# Charged and nonpolar contacts on the surface of POP5

A surface that mixes arginine and lysine with tyrosine, leucine and isoleucine poses a chemical problem: its nonpolar groups can be buried profitably, but its charges are costly to strip of water unless they find partners. Such a site lies on the strands and loops of ribonuclease P/MRP protein subunit POP5 from Hypocreales, approached here by an antibody Fv. All structures and binding effects described are model predictions, not experimental findings.

Target sequence: MVRIKERYLLVNIVYPPEATSRASSKVPDLVVHRQPTIERLTPQALLKAIRTEAALLFGDYGAGALEGHLTVKYLSLATSTFILRCSRAHYQILWASLTFMDRVPVKDGRPCIFRVVRRSLI

Starting antibody: VH: EVQLVESGGGLVQPGGSLRLSCAASGFTDPPLSESWVRQAPGKGPEWVANIIVEINAPHYVDSVKGRFTISRDNAKNSLYLQMNSLRAEDTAVYYCARLDEEMDALEYWGQGTLVTVSS VL: DIQMTQSPSSLSASVGDRVTVTCRASEFIGKNLNWYQQKPGKAPKVLIYAATSLKSGVPSRFSGSGSGTDFTLTISSLQPEDFATYYCQQFSLTSSTFGQGTKLEIK

Computed backbone of the complex, before any changes:
Amino acid sequence: MVRIKERYLLVNIVYPPEATSRASSKVPDLVVHRQPTIERLTPQALLKAIRTEAALLFGDYGAGALEGHLTVKYLSLATSTFILRCSRAHYQILWASLTFMDRVPVKDGRPCIFRVVRRSLI
Amino acid sequence: EVQLVESGGGLVQPGGSLRLSCAASGFTDPPLSESWVRQAPGKGPEWVANIIVEINAPHYVDSVKGRFTISRDNAKNSLYLQMNSLRAEDTAVYYCARLDEEMDALEYWGQGTLVTVSS
Amino acid sequence: DIQMTQSPSSLSASVGDRVTVTCRASEFIGKNLNWYQQKPGKAPKVLIYAATSLKSGVPSRFSGSGSGTDFTLTISSLQPEDFATYYCQQFSLTSSTFGQGTKLEIK
């Protein structure tokens, strides 16, 4: 039986500075990582958005590659951080999908980027 | 080669405090998560707390919330457990443990340090 | 708040016997379950992870099965070094629960 190897991906949701609060300062990366996510993002919405992006980038192959082996292991709206686990074979599809996503995946979601800050280090 | 070493255990009276330390050595990569697990005499292990290191996110078992604080000094590669308002039921061997990310299991353990809470 | 119930609490068996130990979760945990072996004076050692995956270097007489809420550890032919206490563990990045243990004694 083939053993499926899985890997962790730690991701921050990074927002551009708000015009009023940003006028007086340049926010360090760590502070930007800690900004709360005000939108009501759920693990289910996150997975759906990632799979949708994978399908846009790689067609049915991308959508199928992330099905069944992509899970949300941690989601904190207070620190705008989530941790995913996926198969090692499809890690690059996952990373590319996150890279091309540009909004919090909810209705009228705020513009953002999804920055991978830690990968599993096996 | 890789090693976790606990220290700071001892005898303390109810209501007292202790600080446990865990020094890590030989690891090539920073951890995703480290934990404290305790084992009372004659009992099974009990997970007490962990920390997700990159974001400094602690989690606790309900019985220790508000009394115990987990923290990490990343420069020293050391994990800590501040234990306040100690009770007799906190008597146990305390282990530090590091997650193996491939397995999602506690692969690396120290030798344990004994905490005895008694009058 | 997940409870892990192991059965039996103890058992006696002979070298060469086939032994099964069960573990039940109070709610669905998928395959987020590990099995550990612990000998007196030592920290637990991982045997099985992800419910069914054998850790490298663990003898093939050990196997794990189950998903969801009901899990089994099987030792197909006991060896003298297998007499120990066995624990299941539900794992997540935010909490974990161990079962109360199954002590395996030589008959």
């Amino acid at each position: 039986m083939v053993r499926i190897k899985e890997r962790y991906l730690l991701v921050n949701i990074v927002y551009p500075p708000e015009a009023t609060s940003r006028a007086s300062s340049k926010v360090p990366d760590l502070v930007v990582h800690r900004q709360p996510t005000i939108e009501r993002l759920t693990p289910q919405a996150l997975l759906k958005a990632i799979r949708t992006e994978a399908a846009l980038l790689f067609g049915d192959y991308g959508a199928g590659a992330l099905e069944g082996h992509l899970t949300v292991k941690y989601l904190s709206l207070a620190t705008s951080t989530f941790i995913l686990r996926c198969s090692r074979a499809h890690y690059q599809i996952l990373w590319a999908s996150l890279t091309f996503m540009d909004r919090v995946p909810v209705k009228d979601g705020r513009p953002c980027i999804f920055r991978v800050v830690r990968r599993s280090l096996i | 080669e890789v090693q976790l070493v606990e220290s700071g255990g001892g005898l303390v009276q109810p209501g007292g405090s202790l600080r446990l330390s865990c020094a890590a050595s030989g690891f090539t990569d920073p951890p995703l998560s480290e934990s404290w697990v305790r084992q009372a005499p004659g009992k099974g292990p009990e997970w007490v707390a962990n920390i997700i290191v990159e974001i400094n996110a602690p989690h606790y078992v309900d019985s220790v919330k508000g009394r115990f604080t987990i923290s990490r000094d990343n420069a020293k590669n050391s994990l800590y457990l501040q234990m306040n308002s100690l009770r007799a039921e906190d008597t146990a061997v305390y282990y530090c443990a590091r997650l193996d990310e491939e397995m999602d299991a506690l692969e690396y353990w120290g030798q344990g340090t004994l905490v005895t809470v008694s009058s | 708040d997940i409870q892990m119930t192991q059965s039996p609490s103890s058992l006696s068996a002979s070298v060469g016997d086939r032994v099964t130990v069960t573990c039940r979760a109070s709610e669905f945990i998928g395959k987020n379950l590990n099995w550990y072996q612990q000998k007196p004076g030592k920290a637990p050692k991982v045997l099985i992870y992800a419910a069914t995956s054998l850790k490298s270097g663990v003898p093939s007489r050990f196997s794990g099965s189950g998903s969801g809420t009901d899990f089994t550890l099987t030792i197909s032919s006991l060896q003298p070094e297998d007499f120990a206490t066995y624990y299941c563990q539900q794992f997540s990045l935010t909490s974990s629960t161990f079962g109360q243990g199954t002590k395996l004694e030589i008959k």

Numbering is sequential along each chain. Antibody residues are labelled heavy-chain or light-chain; all others are the target's. Each mutant is compared with the parent sequence, meaning the best design up to that point.

## The heavy-chain loops and the strand face

The first mutant is heavy-chain L32->M + D104->N. The leucine rests against Y8 and R118, while the aspartate contacts and hydrogen-bonds Y8 and forms salt bridges with K73 and R85. When the pair is introduced, predicted binding declines sharply. No reliable bound arrangement emerges. Removing the charge between K73 and R85 is a plausible cause, though the methionine may share responsibility.

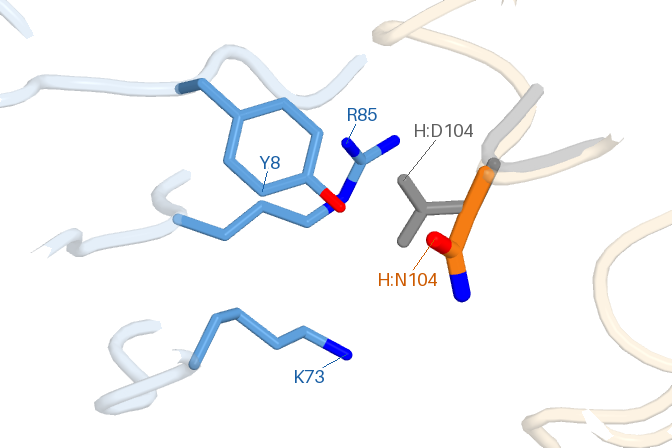
Heavy-chain D104->N, laid onto the parent's pose near Y8, K73 and R85, with the old side chain gray, the new one orange and target residues blue. These views use one predicted model apiece and draw its polar contacts as dashes; the description keeps to bonds found in a majority of the models.

Heavy-chain N56->T alters a CDR-H2 residue with no persistent target contact. This variant is predicted to bind about as tightly as the parent sequence. Threonine finds no partner either, which probably explains the indifference.

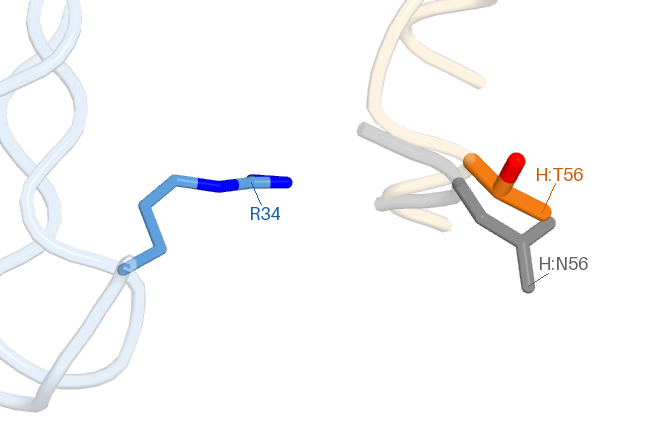
Heavy-chain N56->T, with target R34.

Heavy-chain I52->L rearranges a side chain lying against Y74 and I83. With leucine in place, modelled affinity holds, and the substitution is not retained. Contact with Y74 persists while that with I83 lapses, suggesting that the latter matters little.

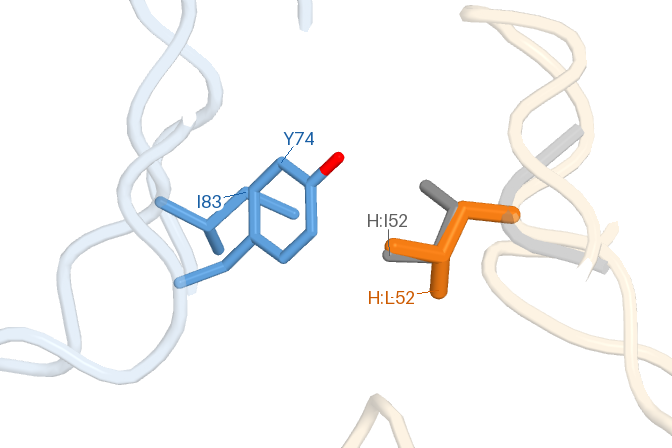
Heavy-chain I52->L beside Y74 and I83.

Heavy-chain E54->W replaces a glutamate that leans on L10. The predicted result is a gain, and this mutant becomes the parent sequence. Tryptophan spreads across Y8, L9, L10, R118, R119 and S120, although heavy-chain I52 loses I83. The broad indole probably buries much more surface than the glutamate, which had no salt bridge to surrender.

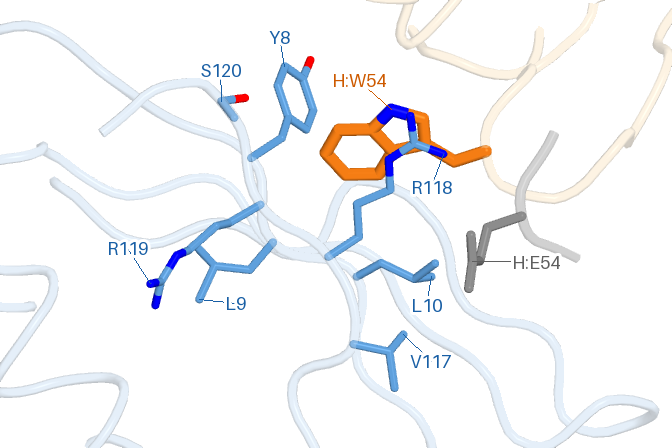
Heavy-chain E54->W among Y8, L9, L10 and V117 to S120.

## Around R3, K73 and R118

Next comes heavy-chain M103->Y + light-chain N32->E. The methionine grazes R85, and the asparagine hydrogen-bonds K73. With both introduced, predicted binding improves, and both are carried forward. Tyrosine settles against R3, as does heavy-chain E102, while the new glutamate forms a salt bridge with K73. An aromatic ring suits arginine and an acid suits lysine, so either could be responsible.

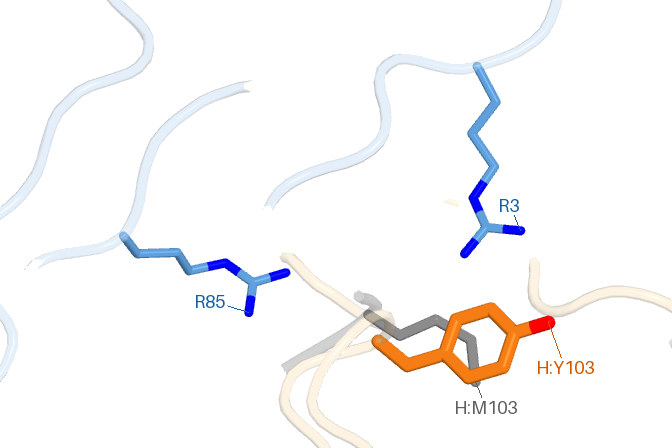
Heavy-chain M103->Y, with R3 and R85.

In heavy-chain A57->G + light-chain L93->T, the alanine only brushes Y74, whereas the leucine lies against Y8, K73 and I83. The variant is predicted to bind far less tightly. Glycine makes no lasting contact and threonine keeps only K73; heavy-chain D29 also loses L121, and heavy-chain D104 its packing against Y8. A shorter, polar residue probably covers Y8 and I83 poorly, though glycine could also loosen CDR-H2.

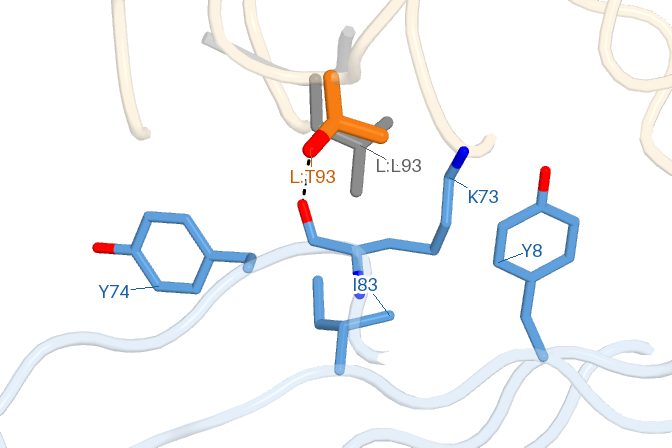
Light-chain L93->T near Y8, K73, Y74 and I83.

Heavy-chain P30->E + S33->L + light-chain S53->N changes a proline that now just reaches R118 and serines with no stable target contact. Modelled affinity rises, and all three substitutions enter the parent sequence. The glutamate pairs with R118, the leucine and asparagine remain unengaged, and heavy-chain E102 gives up its packing against R3. The salt bridge is the visible addition, but effects on loop shape could matter as much.

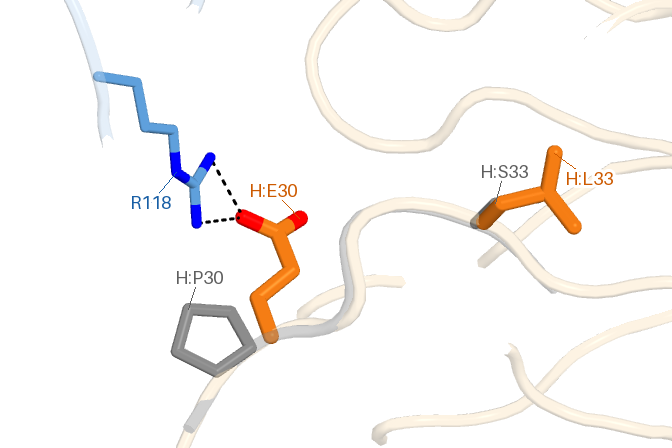
Heavy-chain P30->E + S33->L, with R118.

Heavy-chain E101->W + light-chain E32->D + L93->D involves both chains. Heavy-chain E101 touches Y8, hydrogen-bonds S120 and makes a backbone hydrogen bond to R85. Light-chain E32 by now only skims K73, and light-chain L93 covers Y8, K73 and I83. The computed outcome is a large loss. The complex has no dependable pose, leaving crowding by tryptophan and a charge against I83 as possible explanations.

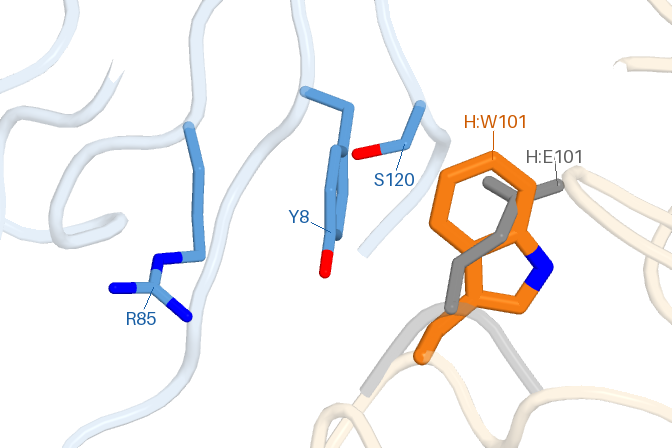
Heavy-chain E101->W, with Y8, R85 and S120.

## The Y8 and Y74 surface and its rim

Heavy-chain I55->L + Y103->V + light-chain L93->V alters an isoleucine against L10 and Y74, a tyrosine now marginal to R3 and R85, and the leucine over Y8, K73 and I83. On their introduction, predicted binding declines. Heavy-chain L55 keeps its partners and adds T81, while heavy-chain V103 grazes R85. Light-chain V93 touches K73 and Y74 but leaves Y8 and I83, and heavy-chain D104 loses packing against Y8. Poorer coverage of Y8 may be the cost, although no substitution is isolated.

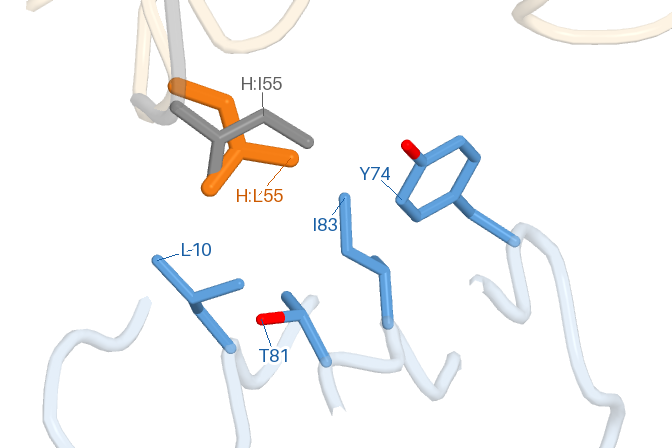
Heavy-chain I55->L near L10, Y74, T81 and I83.

Heavy-chain D29->M replaces an aspartate resting against L121. The mutant is predicted to bind about as tightly as the parent sequence, which stays unchanged. Methionine keeps that contact, and light-chain Y49 gains a hydrogen bond to R3. This position may be too peripheral to reward extra hydrophobicity.

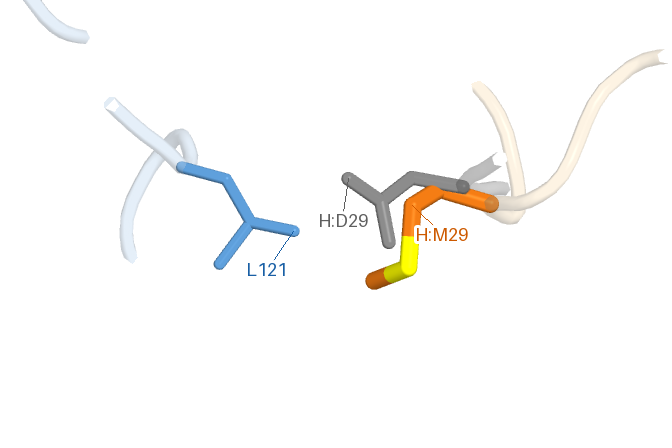
Heavy-chain D29->M beside L121.

Heavy-chain L32->V + E101->R + light-chain L93->V changes residues that all touch Y8; the glutamate also bonds to R85 and S120, and the light-chain leucine meets K73 and I83. Expected affinity falls steeply. Heavy-chain V32 still reaches Y8. The arginine keeps Y8 and the backbone bond to R85 but touches S120 without hydrogen bonding, and light-chain V93 again trades Y8 and I83 for Y74. Added positive charge on a basic surface and shortened leucines could each contribute.

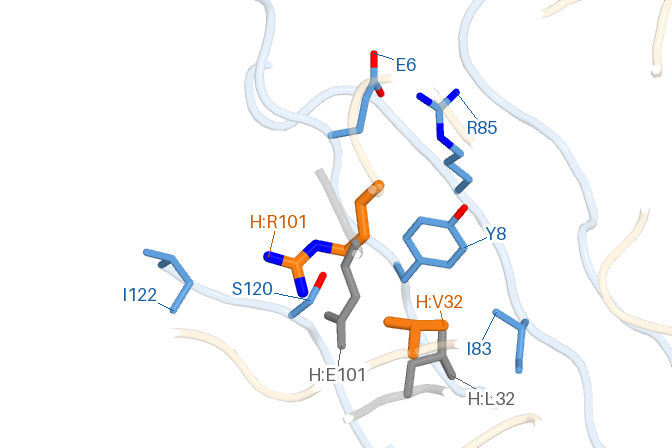
Heavy-chain E101->R + L32->V near Y8, I83, R85 and S120.

Heavy-chain I52->M + D104->Y replaces the isoleucine against Y74 and the aspartate that bridges K73 and R85 and hydrogen-bonds Y8. The prediction is a large loss. Methionine retains Y74, while tyrosine touches Y8 and K73 without those polar bonds. Heavy-chain L99 and light-chain L93 lose Y8, and heavy-chain E101 exchanges its S120 bond for a backbone bond to Y8. A new salt bridge from heavy-chain D100 to R3 apparently cannot offset the disruption, which probably stems from the bulky, uncharged ring.

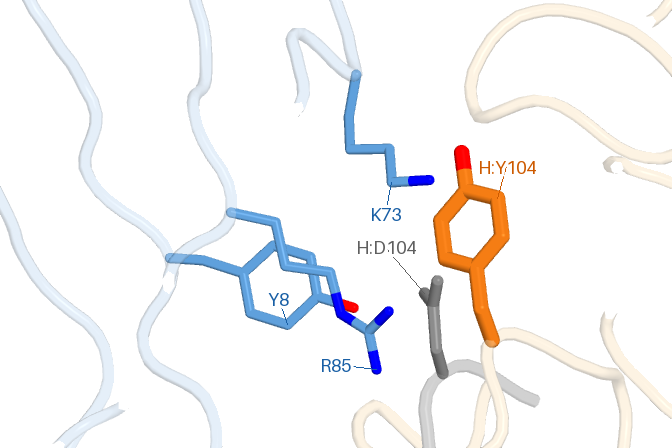
Heavy-chain D104->Y, with Y8, K73 and R85.

## CDR-H1 and the basic residues

Heavy-chain E30->W replaces the glutamate paired with R118. When it is introduced, predicted binding holds steady, and the glutamate stays. Tryptophan makes only glancing contact with R118. The salt bridge therefore seems dispensable, which cautions against crediting it with the earlier gain.

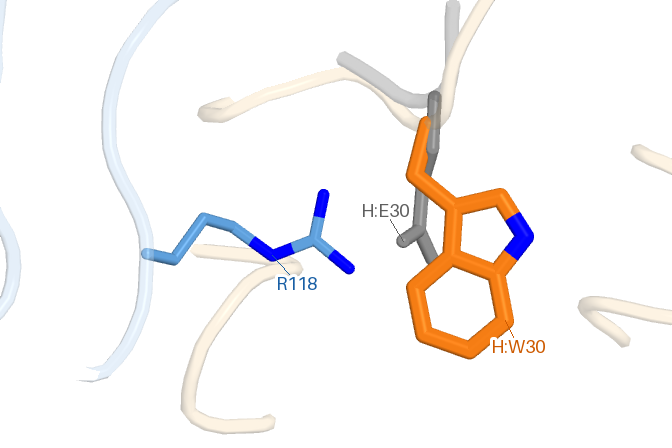
Heavy-chain E30->W beside R118.

Heavy-chain L32->E puts an acid in place of a leucine lying against Y8. This variant is predicted to bind far more weakly than the parent sequence. Glutamate still touches Y8 but gains no salt bridge, and heavy-chain D104 loses its packing against that ring. The likely penalty is partial burial of an unpaired charge.

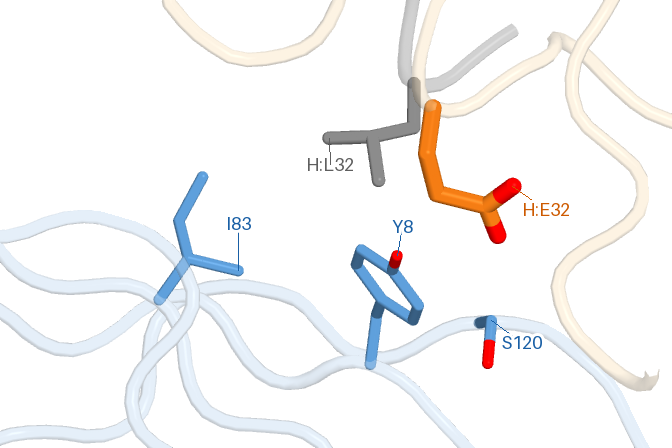
Heavy-chain L32->E near Y8, I83 and S120.

In heavy-chain L32->M + E102->D + D104->Y, the leucine contacts Y8, the glutamate pairs with R3 and bonds through its backbone to R85, and the aspartate engages Y8, K73 and R85. Modelled affinity falls. Methionine keeps Y8, and heavy-chain D102 preserves the glutamate's bonds while adding a salt bridge to K5 and a hydrogen bond to the E6 backbone. Tyrosine again forfeits the K73 and R85 salt bridges, heavy-chain L99 and light-chain L93 leave Y8, and heavy-chain E101 shifts its backbone bond from R85 to Y8. These losses probably outweigh the additions.

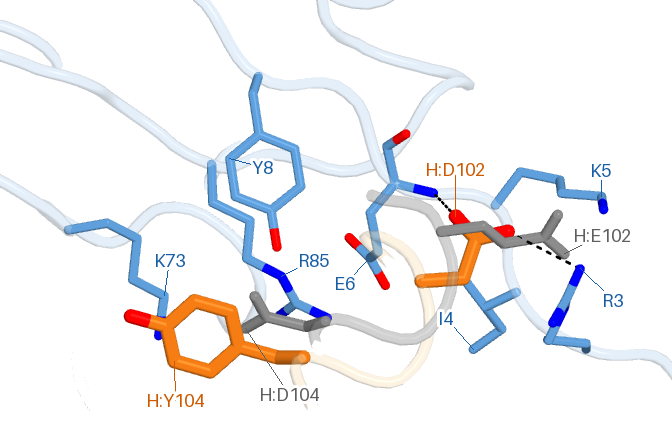
Heavy-chain E102->D + D104->Y, with R3 to E6, Y8, K73 and R85.

Heavy-chain D29->W + light-chain E32->W replaces acids that respectively touch L121 and skim K73. The computed result is a large loss. The heavy-chain tryptophan finds no lasting partner, and the light-chain one merely brushes T71 and K73. The antibody shifts, separating heavy-chain L99 from Y8 and heavy-chain E101 from its S120 bond. One or both rings may fit poorly, and the lost negative charge may also count.

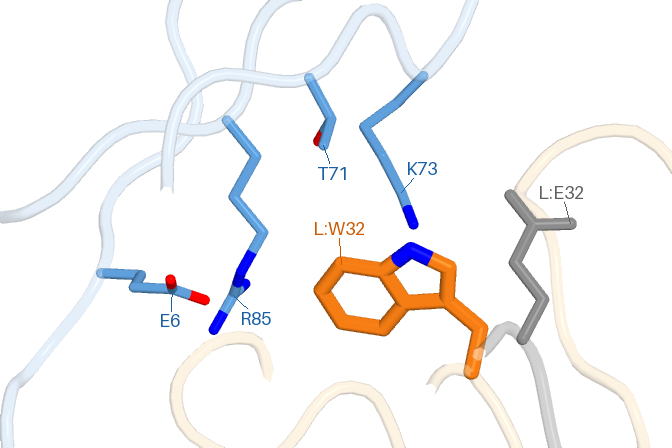
Light-chain E32->W near E6, T71, K73 and R85.

## The assembled interface

The best design carries heavy-chain P30->E + S33->L + E54->W + M103->Y and light-chain N32->E + S53->N. It is predicted to bind far better than the starting antibody, with a confidently modelled interface.

Final antibody: VH: EVQLVESGGGLVQPGGSLRLSCAASGFTDEPLLESWVRQAPGKGPEWVANIIVWINAPHYVDSVKGRFTISRDNAKNSLYLQMNSLRAEDTAVYYCARLDEEYDALEYWGQGTLVTVSS VL: DIQMTQSPSSLSASVGDRVTVTCRASEFIGKELNWYQQKPGKAPKVLIYAATNLKSGVPSRFSGSGSGTDFTLTISSLQPEDFATYYCQQFSLTSSTFGQGTKLEIK

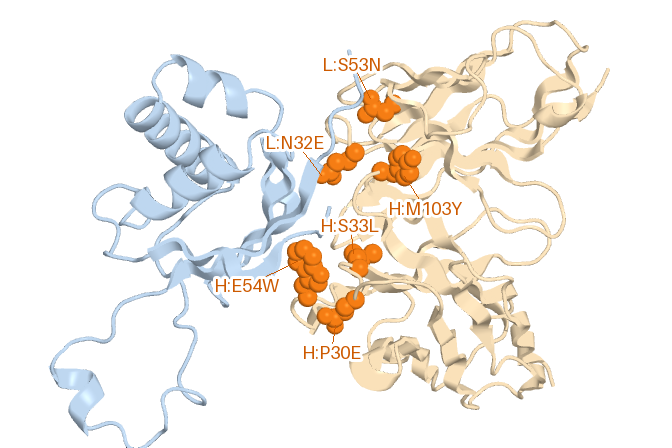
The final complex, with the target pale blue, the antibody pale orange and side chains that differ from the start as orange spheres.

The predictions favor nonpolar coverage around Y8, together with acids placed where they meet a basic partner. Tryptophan at heavy-chain 54, spanning the strands around L10 and R118, is the only substitution that improves predicted binding on its own. Leucine is favored at heavy-chain 32 and light-chain 93, with aliphatic side chains at heavy-chain 52 and 55 against Y74.

Among the polar contacts, the predictions favor aspartate at heavy-chain 104 between K73 and R85, glutamate at heavy-chain 101, and an acid at heavy-chain 102 facing R3. The evidence for these, and for light-chain 93, comes from combined substitutions and is less certain. Heavy-chain 29, 30 and 56 tolerate the single changes tried.

The changes to avoid, on these predictions, are an acid at heavy-chain 32, a shorter residue at light-chain 93, removal of the negative charge at heavy-chain 101 or 104, and paired tryptophans at heavy-chain 29 and light-chain 32.